Scientist: The target is the bacterial non-canonical purine NTP phosphatase/PRRC1 domain-containing protein.

Target sequence: MVETVVVSSQNRKEGLCALMAEFFRLDGCKDVRADAPGYMAPEKIVGSLKDHAPALTCRRTDTRGTAVILDTVLVEGGAVDLSDVVSRLQLFSSAVLAIEGELHLVVPQRVGGCDGEELTRALLKRLGLRANRIWSL

Starting minibinder sequence: MRLRERFRTRSGREYEMVYEDNRFILYDSRGRKIVFKLDSSFLKSLEDYLEVFRILKRLFRYLLERRERRR

Co-folded model of the target and the binder:
Amino acid sequence: MVETVVVSSQNRKEGLCALMAEFFRLDGCKDVRADAPGYMAPEKIVGSLKDHAPALTCRRTDTRGTAVILDTVLVEGGAVDLSDVVSRLQLFSSAVLAIEGELHLVVPQRVGGCDGEELTRALLKRLGLRANRIWSL
Amino acid sequence: MRLRERFRTRSGREYEMVYEDNRFILYDSRGRKIVFKLDSSFLKSLEDYLEVFRILKRLFRYLLERRERRR
Repeated sequence: MVETVVVSSQNRKEGLCALMAEFFRLDGCKDVRADAPGYMAPEKIVGSLKDHAPALTCRRTDTRGTAVILDTVLVEGGAVDLSDVVSRLQLFSSAVLAIEGELHLVVPQRVGGCDGEELTRALLKRLGLRANRIWSL
Repeated sequence: MRLRERFRTRSGREYEMVYEDNRFILYDSRGRKIVFKLDSSFLKSLEDYLEVFRILKRLFRYLLERRERRR
């Protein structure tokens, strides 16, 4: 059986988001929303200080309907606001914990002179947070 | 340009990932395939295609290992 997947994008962040969205569809997820052209936008998650919309949400087709929240971390062609990164990580980590969901992070392979995954794991450890998967892309 | 790489999942099953004719193709041991077409203006250099190749391999390994665990 041949499955054909087409991804169209104007920039790297959108491209990675769309790619992950289609990959979760191949993994049997439903209700896929993504911050990319051709997808329904993910819903904002309400925080005590600030609301954030993740880059992607979907649901697995297991018996629990496990929620998946994915965000991009430091994947950008512009300036990075670290306070915003921390705010997003804290909110999405809290959200998935509350609903027993999965948190996935997409990070660059390199951030400055550092390995992106190592940097992200160090940040998570400092914040006392966990992610189900880190994709170094 | 043509790229080719074999990889194994934790169960020991072998797969082959190929880029050819503007397509990324996954083969399993029976020769079945998933075809991935990317229509993106941000892919301009060989390095971009190599990066996408590595991304897709990682994603397919994850997918295949999840499917193998369902058995």

All structures and outcomes here are computed predictions, untested by experiment. What does the first trial, binder mutations K37S+E51R+F60Y, do?

Colleague: Predicted binding is weaker, so the starting design remains the reference. There, K37 lies against target T4 and V6, E51 forms a salt bridge with target R12, and F60 touches target L26. The variant has no reliable placement. Arginine at 51 might repel R12, but the mutations' effects cannot be separated.

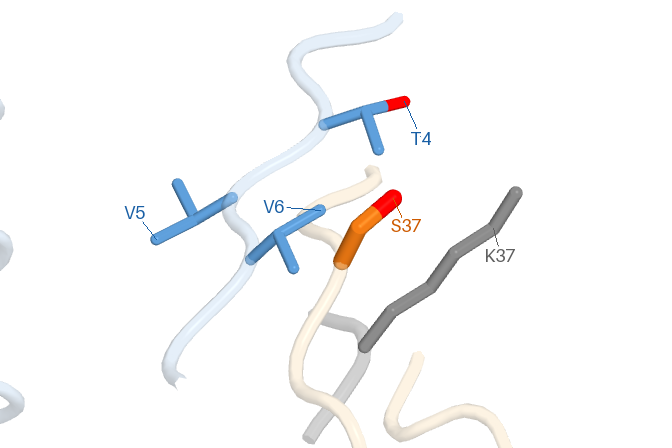
K37S is overlaid on the reference pose near target T4, V5 and V6, with the old side chain gray, the new one orange and target residues blue. Throughout, dashed lines are the polar contacts of just the one model drawn; the description keeps to bonds found in a majority of the models.

Scientist: What about L26A+F42Y+R58L?

Colleague: Predicted binding is much stronger, making this the reference. Binder loop residue 42 goes from touching target N11, R12 and G15 to lying along S9, Q10, N11 and R12, a polar stretch that may suit tyrosine. Helix residue 58 trades a hydrogen bond to the target's S136 backbone for nonpolar contact with W135. Binder position 26 has no persistent target contact either way. No mutation can be credited alone.

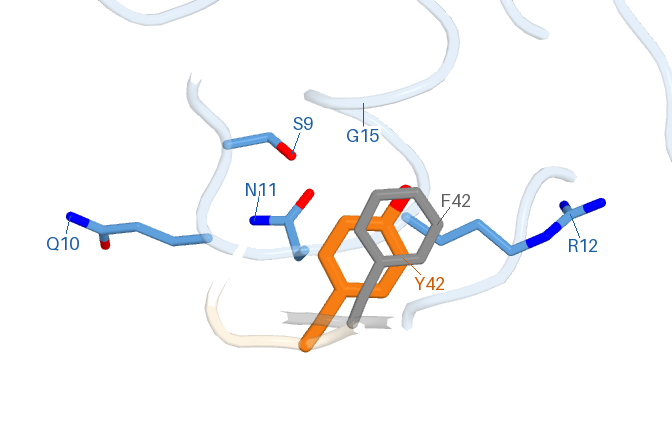
F42Y is shown with target S9, Q10, N11, R12 and G15.

Scientist: And Y42S, in that loop?

Colleague: It is expected to reduce affinity. Serine gives up the contacts along target S9 to R12 and only grazes V5 and V6, while binder K33 loses its hold on the target's N-terminus. A large ring probably helps seat the loop.

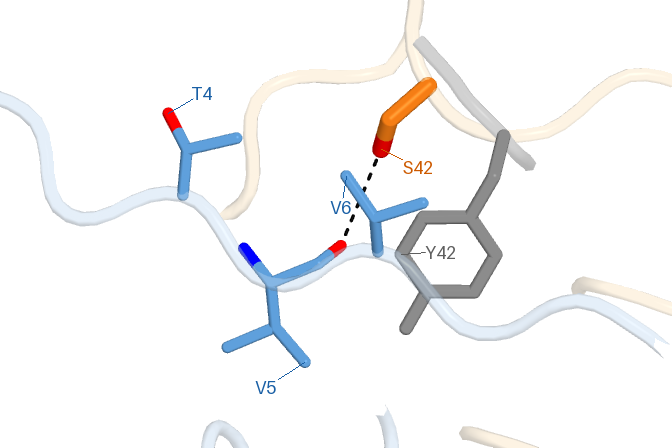
Y42S appears near target T4, V5 and V6, with the old binder overlaid on the new pose.

Scientist: How does V35L+F60L+L63Y fare?

Colleague: Predicted binding is far weaker. Strand residue 35 keeps its backbone bonds and adds contact with target T4, position 60 has no lasting contact before or after, and Y63 meets target F23, L26 and D27 as leucine does. Binder R67 loses its hydrogen bond to the target's L26 backbone. The bulkier tyrosine might disturb that end of the helix, but this trial doesn't isolate it.

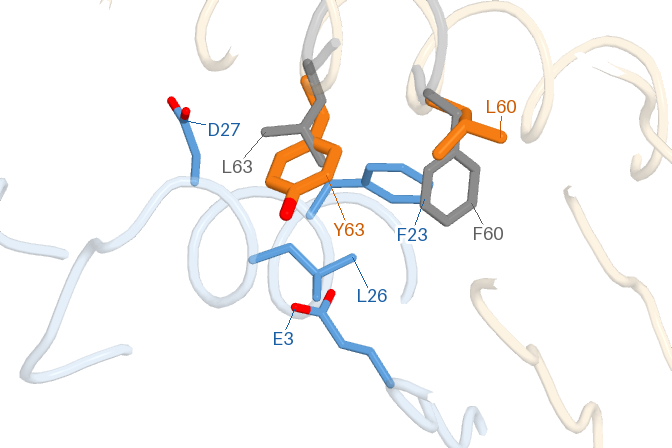
L63Y and F60L are shown with target E3, F23, L26 and D27.

Scientist: What happens with D48E, in the helix?

Colleague: It is expected to reduce affinity sharply. Neither side chain holds a target contact, yet binder D39, S40 and S41 lose their hydrogen bonds to target S9. The contacts don't explain how an extra methylene causes that.

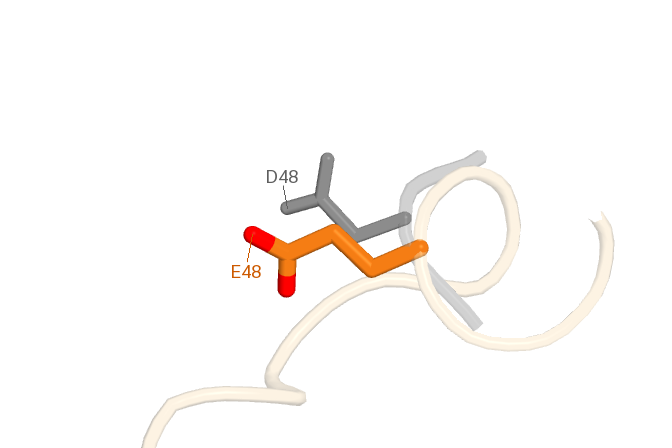
D48E is shown, with no target residue close enough to draw.

Scientist: And Y62E, further along the helix?

Colleague: Predicted binding is stronger, and this becomes the reference. Tyrosine rests against target F23, R133 and W135. Glutamate still touches both aromatic residues and makes a salt bridge with R133, so it plausibly suits a spot where nonpolar surface meets positive charge. Binder L59 also gains contact with target L19, and binder R70 bonds to the target's D27 backbone.

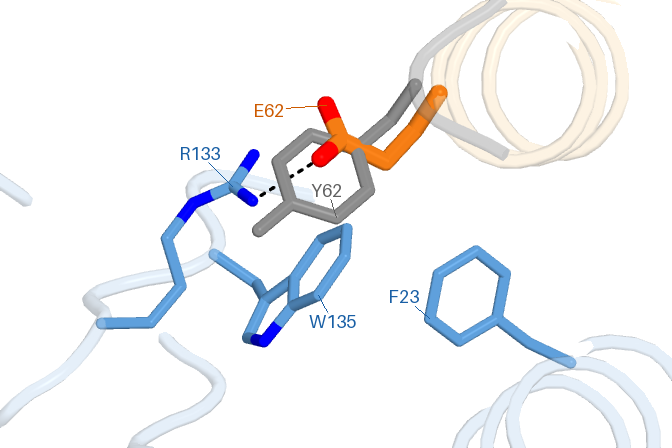
Y62E is shown with target F23, R133 and W135.

Scientist: What does K33E do?

Colleague: Predicted binding is about the same, so the reference keeps lysine. This strand residue still touches target V2 and pairs with the E3 backbone, though its bond to M1 goes. Its charge seems to matter little.

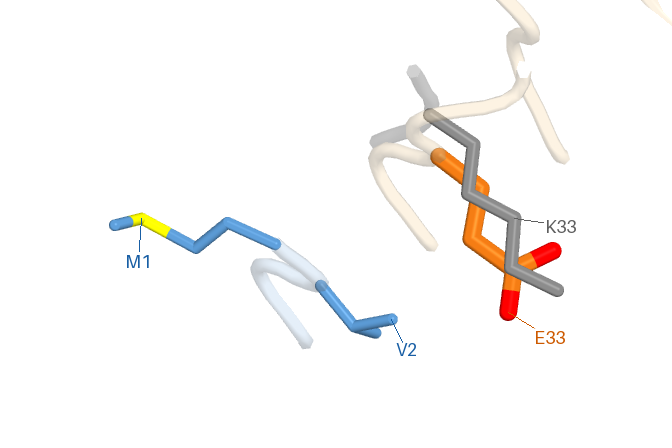
K33E appears beside target M1 and V2.

Scientist: How about L63H?

Colleague: That is expected to reduce affinity. Histidine still meets target F23 and L26 and adds a hydrogen bond to the L26 backbone, but loses D27. Binder R67 loses its own bond to that backbone and its salt bridge with target E3. Leucine may fit this largely nonpolar patch better than a polar ring.

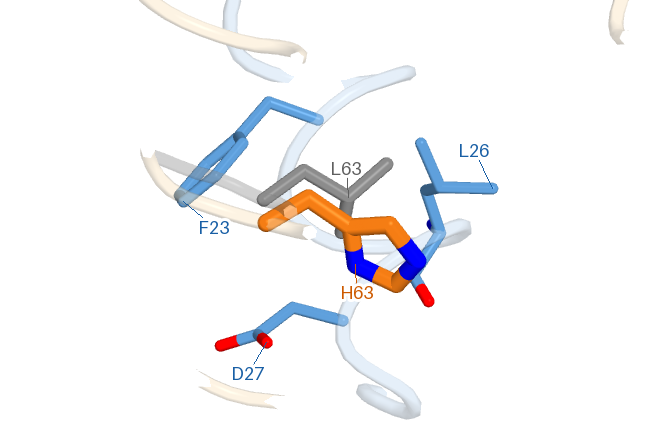
L63H is shown with target F23, L26 and D27.

Scientist: What comes of D39N+E51F+L59I?

Colleague: Weaker predicted binding. N39 preserves the backbone pairing with target V7 and S9. F51 leans on target R12 but cannot form the salt bridge, and I59 retains target L19, M20 and F23 while losing W135. Either loss could matter, though neither is tested alone.

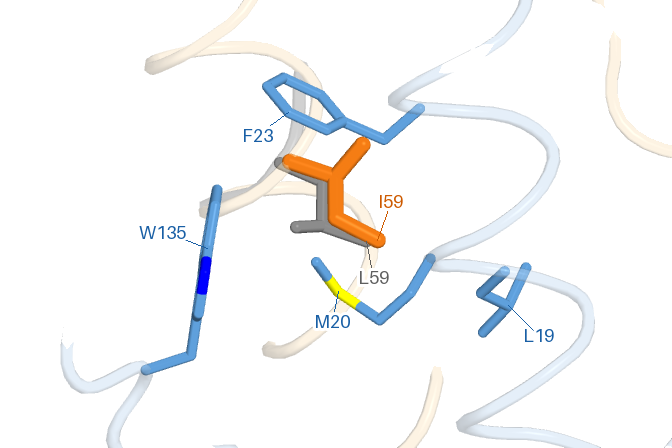
L59I is shown among target L19, M20, F23 and W135.

Scientist: And the charge reversal R54E?

Colleague: Predicted binding is weaker. This helix arginine sits near target R12, a like charge, but also touches and hydrogen-bonds to target Q109. Glutamate holds on to neither. Reaching Q109 apparently counts for more than relieving the repulsion.

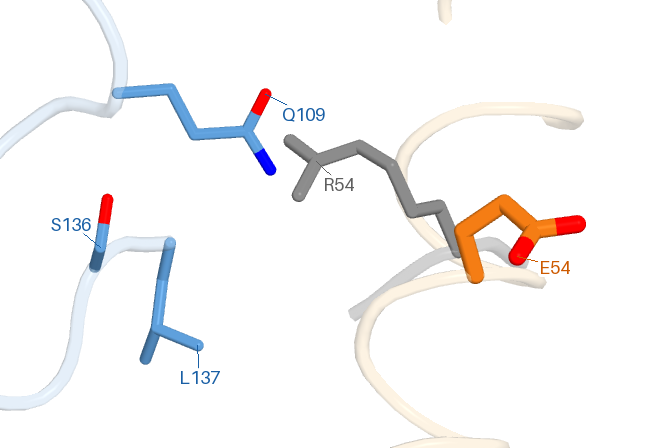
R54E appears with target Q109, S136 and L137.

Scientist: What about the same swap on the strand, R32E?

Colleague: Expected affinity is essentially unchanged, and the reference stands. Both side chains merely brush target M1, which may be why either charge is tolerated. Binder K37 loses contact with target T4 at no evident cost.

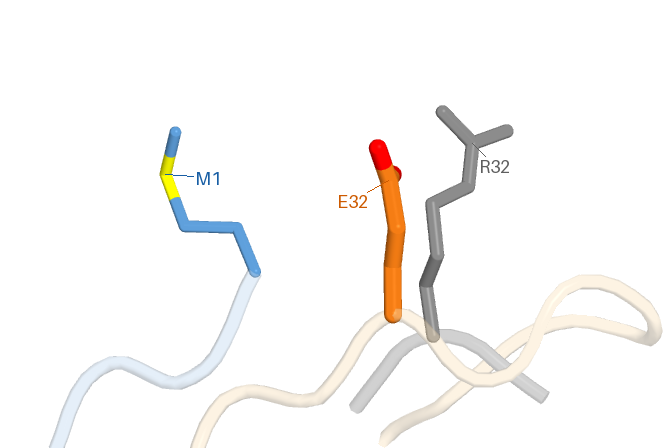
R32E is shown beside target M1.

Scientist: How does V35R turn out?

Colleague: It is expected to reduce affinity. V35 pairs its backbone with target E3 and V5, joining the strands edge to edge. With arginine the binder shifts, that pairing disappears, and the residue only skims target L26. Binder K33 and F36 lose strand contacts too. Valine's preference for strand geometry may help preserve the alignment.

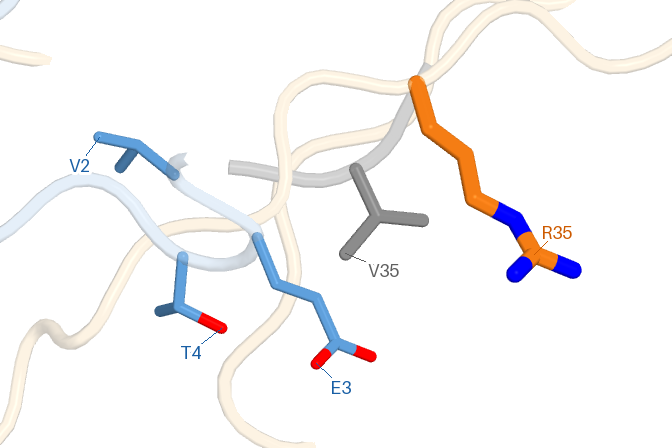
V35R is shown with target V2, E3 and T4.

Scientist: And L46D?

Colleague: Binding is predicted to be weaker. Neither residue has a stable target contact, but the binder moves: K33 and V35 lose backbone bonds to the target strand, while L38 and I55 meet target L19. This helix leucine may support the binder's own fold, where a charge could be disruptive.

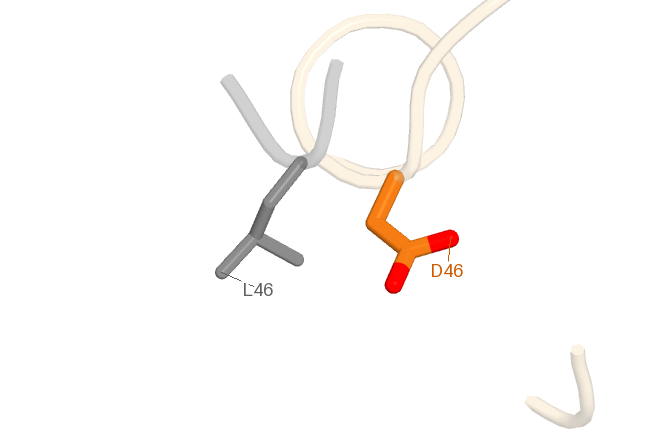
L46D is shown, with no target residue within drawing range.

Scientist: What does Y27R give?

Colleague: It is expected to enhance affinity and is carried into the reference. Binder position 27 lies on the third strand, and neither tyrosine nor arginine engages the target consistently. The contacts leave this gain unexplained.

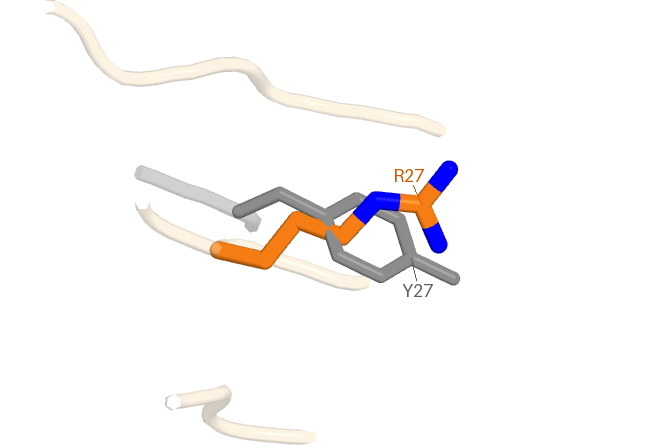
Y27R appears without target residues, as none is near enough.

Scientist: What about R32S+L56A+F60M?

Colleague: Predicted binding hardly changes, so these are not kept. S32 loses a faint touch on target M1, A56 scarcely reaches target L19 where leucine rests against it, and position 60 stays disengaged. The binder shifts and loses its K33 contacts, but its F24 now meets target L19 and its F36 meets target F23 and L26. That new nonpolar packing may compensate.

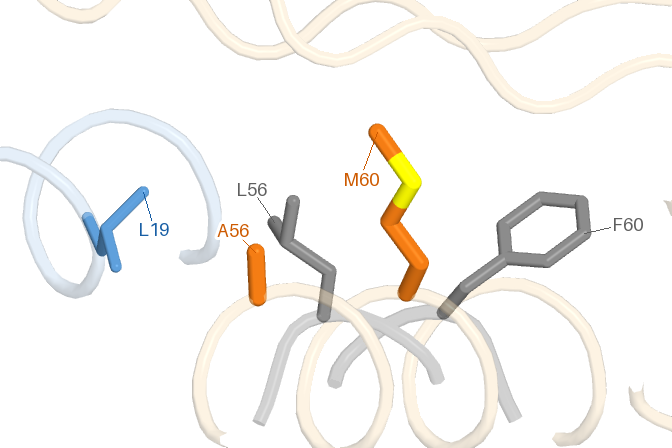
L56A and F60M are shown with target L19.

Scientist: And R32H+D39T+L59E?

Colleague: Predicted binding is much weaker, and the variant cannot be placed with confidence. In the reference, R32 grazes target M1, D39 pairs with target V7 and S9, and L59 nestles among target L19, M20, F23 and W135. Burying a carboxylate in that hydrophobic patch is a plausible cause, although the other mutations may contribute.

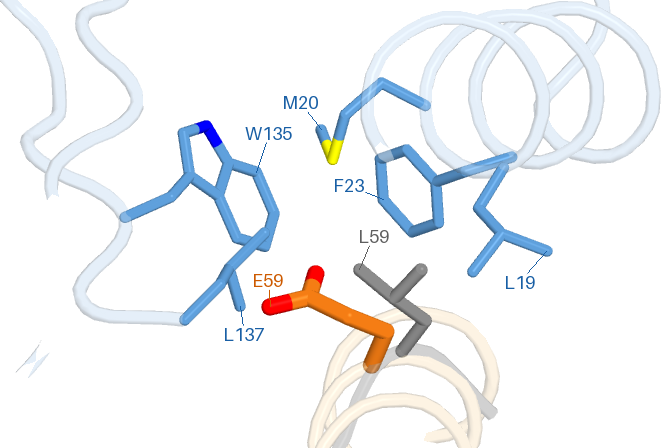
L59E is overlaid on the reference pose with target L19, M20, F23, W135 and L137.

Scientist: How does K37P compare?

Colleague: It is expected to reduce affinity. Lysine lies across target T4 and V6 and makes backbone hydrogen bonds with V5 and V7. Proline lacks the amide hydrogen needed for full pairing, which probably explains why the binder shifts. P37 ends up against target E22, and binder K33 loses its strand contacts.

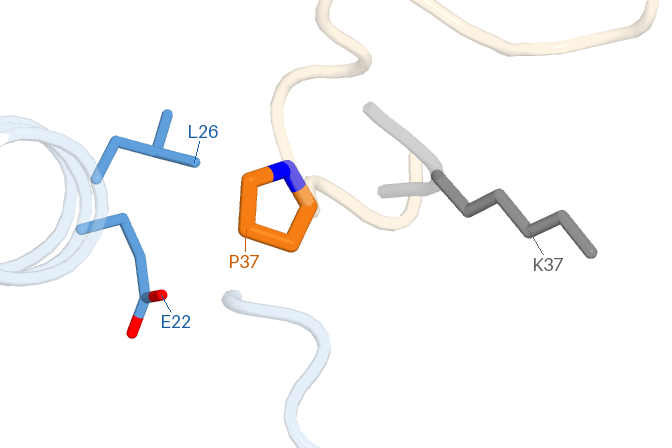
K37P appears with target E22 and L26, with the old binder overlaid on the new pose.

Scientist: What happens with L58Q?

Colleague: Predicted affinity stays about level, and the reference retains leucine. Glutamine keeps contact with target L137 and exchanges W135 packing for a hydrogen bond to the S136 backbone, like the starting arginine's. This site seems to accept either kind of interaction.

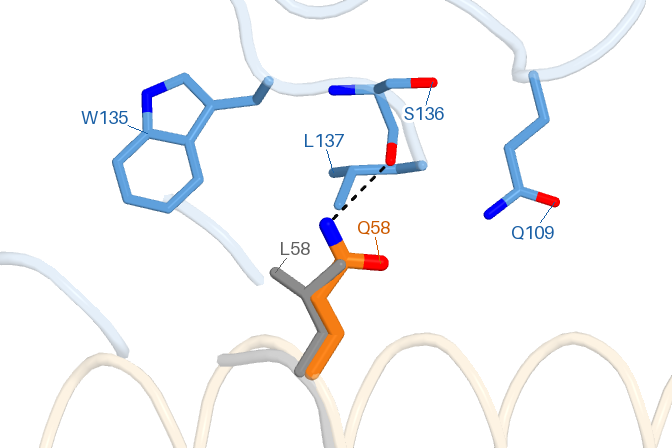
L58Q is shown with target Q109, W135, S136 and L137.

Scientist: And D39P?

Colleague: Predicted binding is far weaker. The backbone bonds to target V7 and S9 vanish, and binder S40, S41 and Y42 all lose their contacts with S9. Proline's missing amide hydrogen and constrained backbone likely unfasten the strand's end and the loop beyond it.

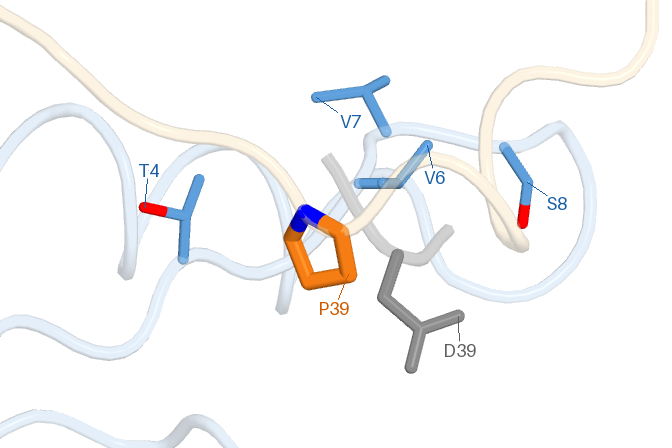
D39P is shown with target T4, V6, V7 and S8.

Scientist: Which design is best overall?

Colleague: The one carrying L26A+Y27R+F42Y+R58L+Y62E. Its predicted binding is much stronger than the starting design's, and its interface is modelled with confidence.

Final sequence: MRLRERFRTRSGREYEMVYEDNRFIARDSRGRKIVFKLDSSYLKSLEDYLEVFRILKLLFRELLERRERRR

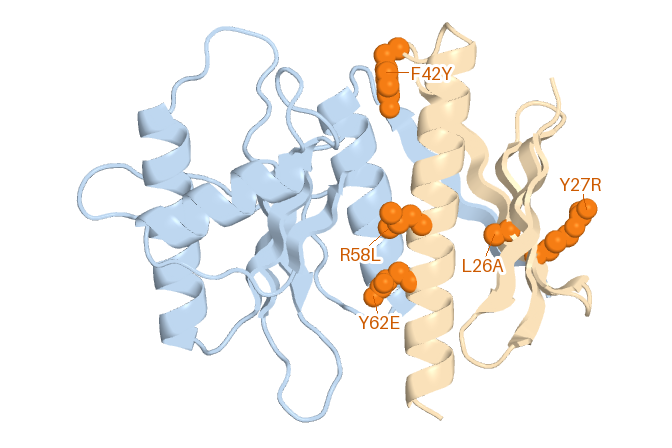
The whole final complex shows the target in pale blue and the binder in pale orange, with side chains changed from the start as orange spheres.

Scientist: So what does this target want from a binder?

Colleague: The predictions favor a paired strand and a helix covering the neighboring hydrophobic surface. Binder positions 33, 35, 37 and 39 bond through their backbones to the target's M1 to S9 stretch, so they need strand-compatible residues, such as valine at 35. Serines at 40 and 41 extend the bonding to target S9, and loop position 42 favors a large aromatic, here tyrosine.

On the helix, the predictions favor leucines at 59 and 63, which together cover target L19, M20, F23, L26 and W135. Polar partners surround them: binder E62 with target R133, binder E51 with target R12, and binder R54 with target Q109. Position 58 accepts leucine or glutamine, and 32 and 33 tolerate charge reversal.

The predictions argue against proline at 37 or 39, arginine at 35, serine at 42, glutamate at 54, histidine at 63 and probably a charge at 59. Binder positions without steady target contacts need care too: leucine at 46, aspartate at 48 and arginine at 27 are each favored over the alternative tried.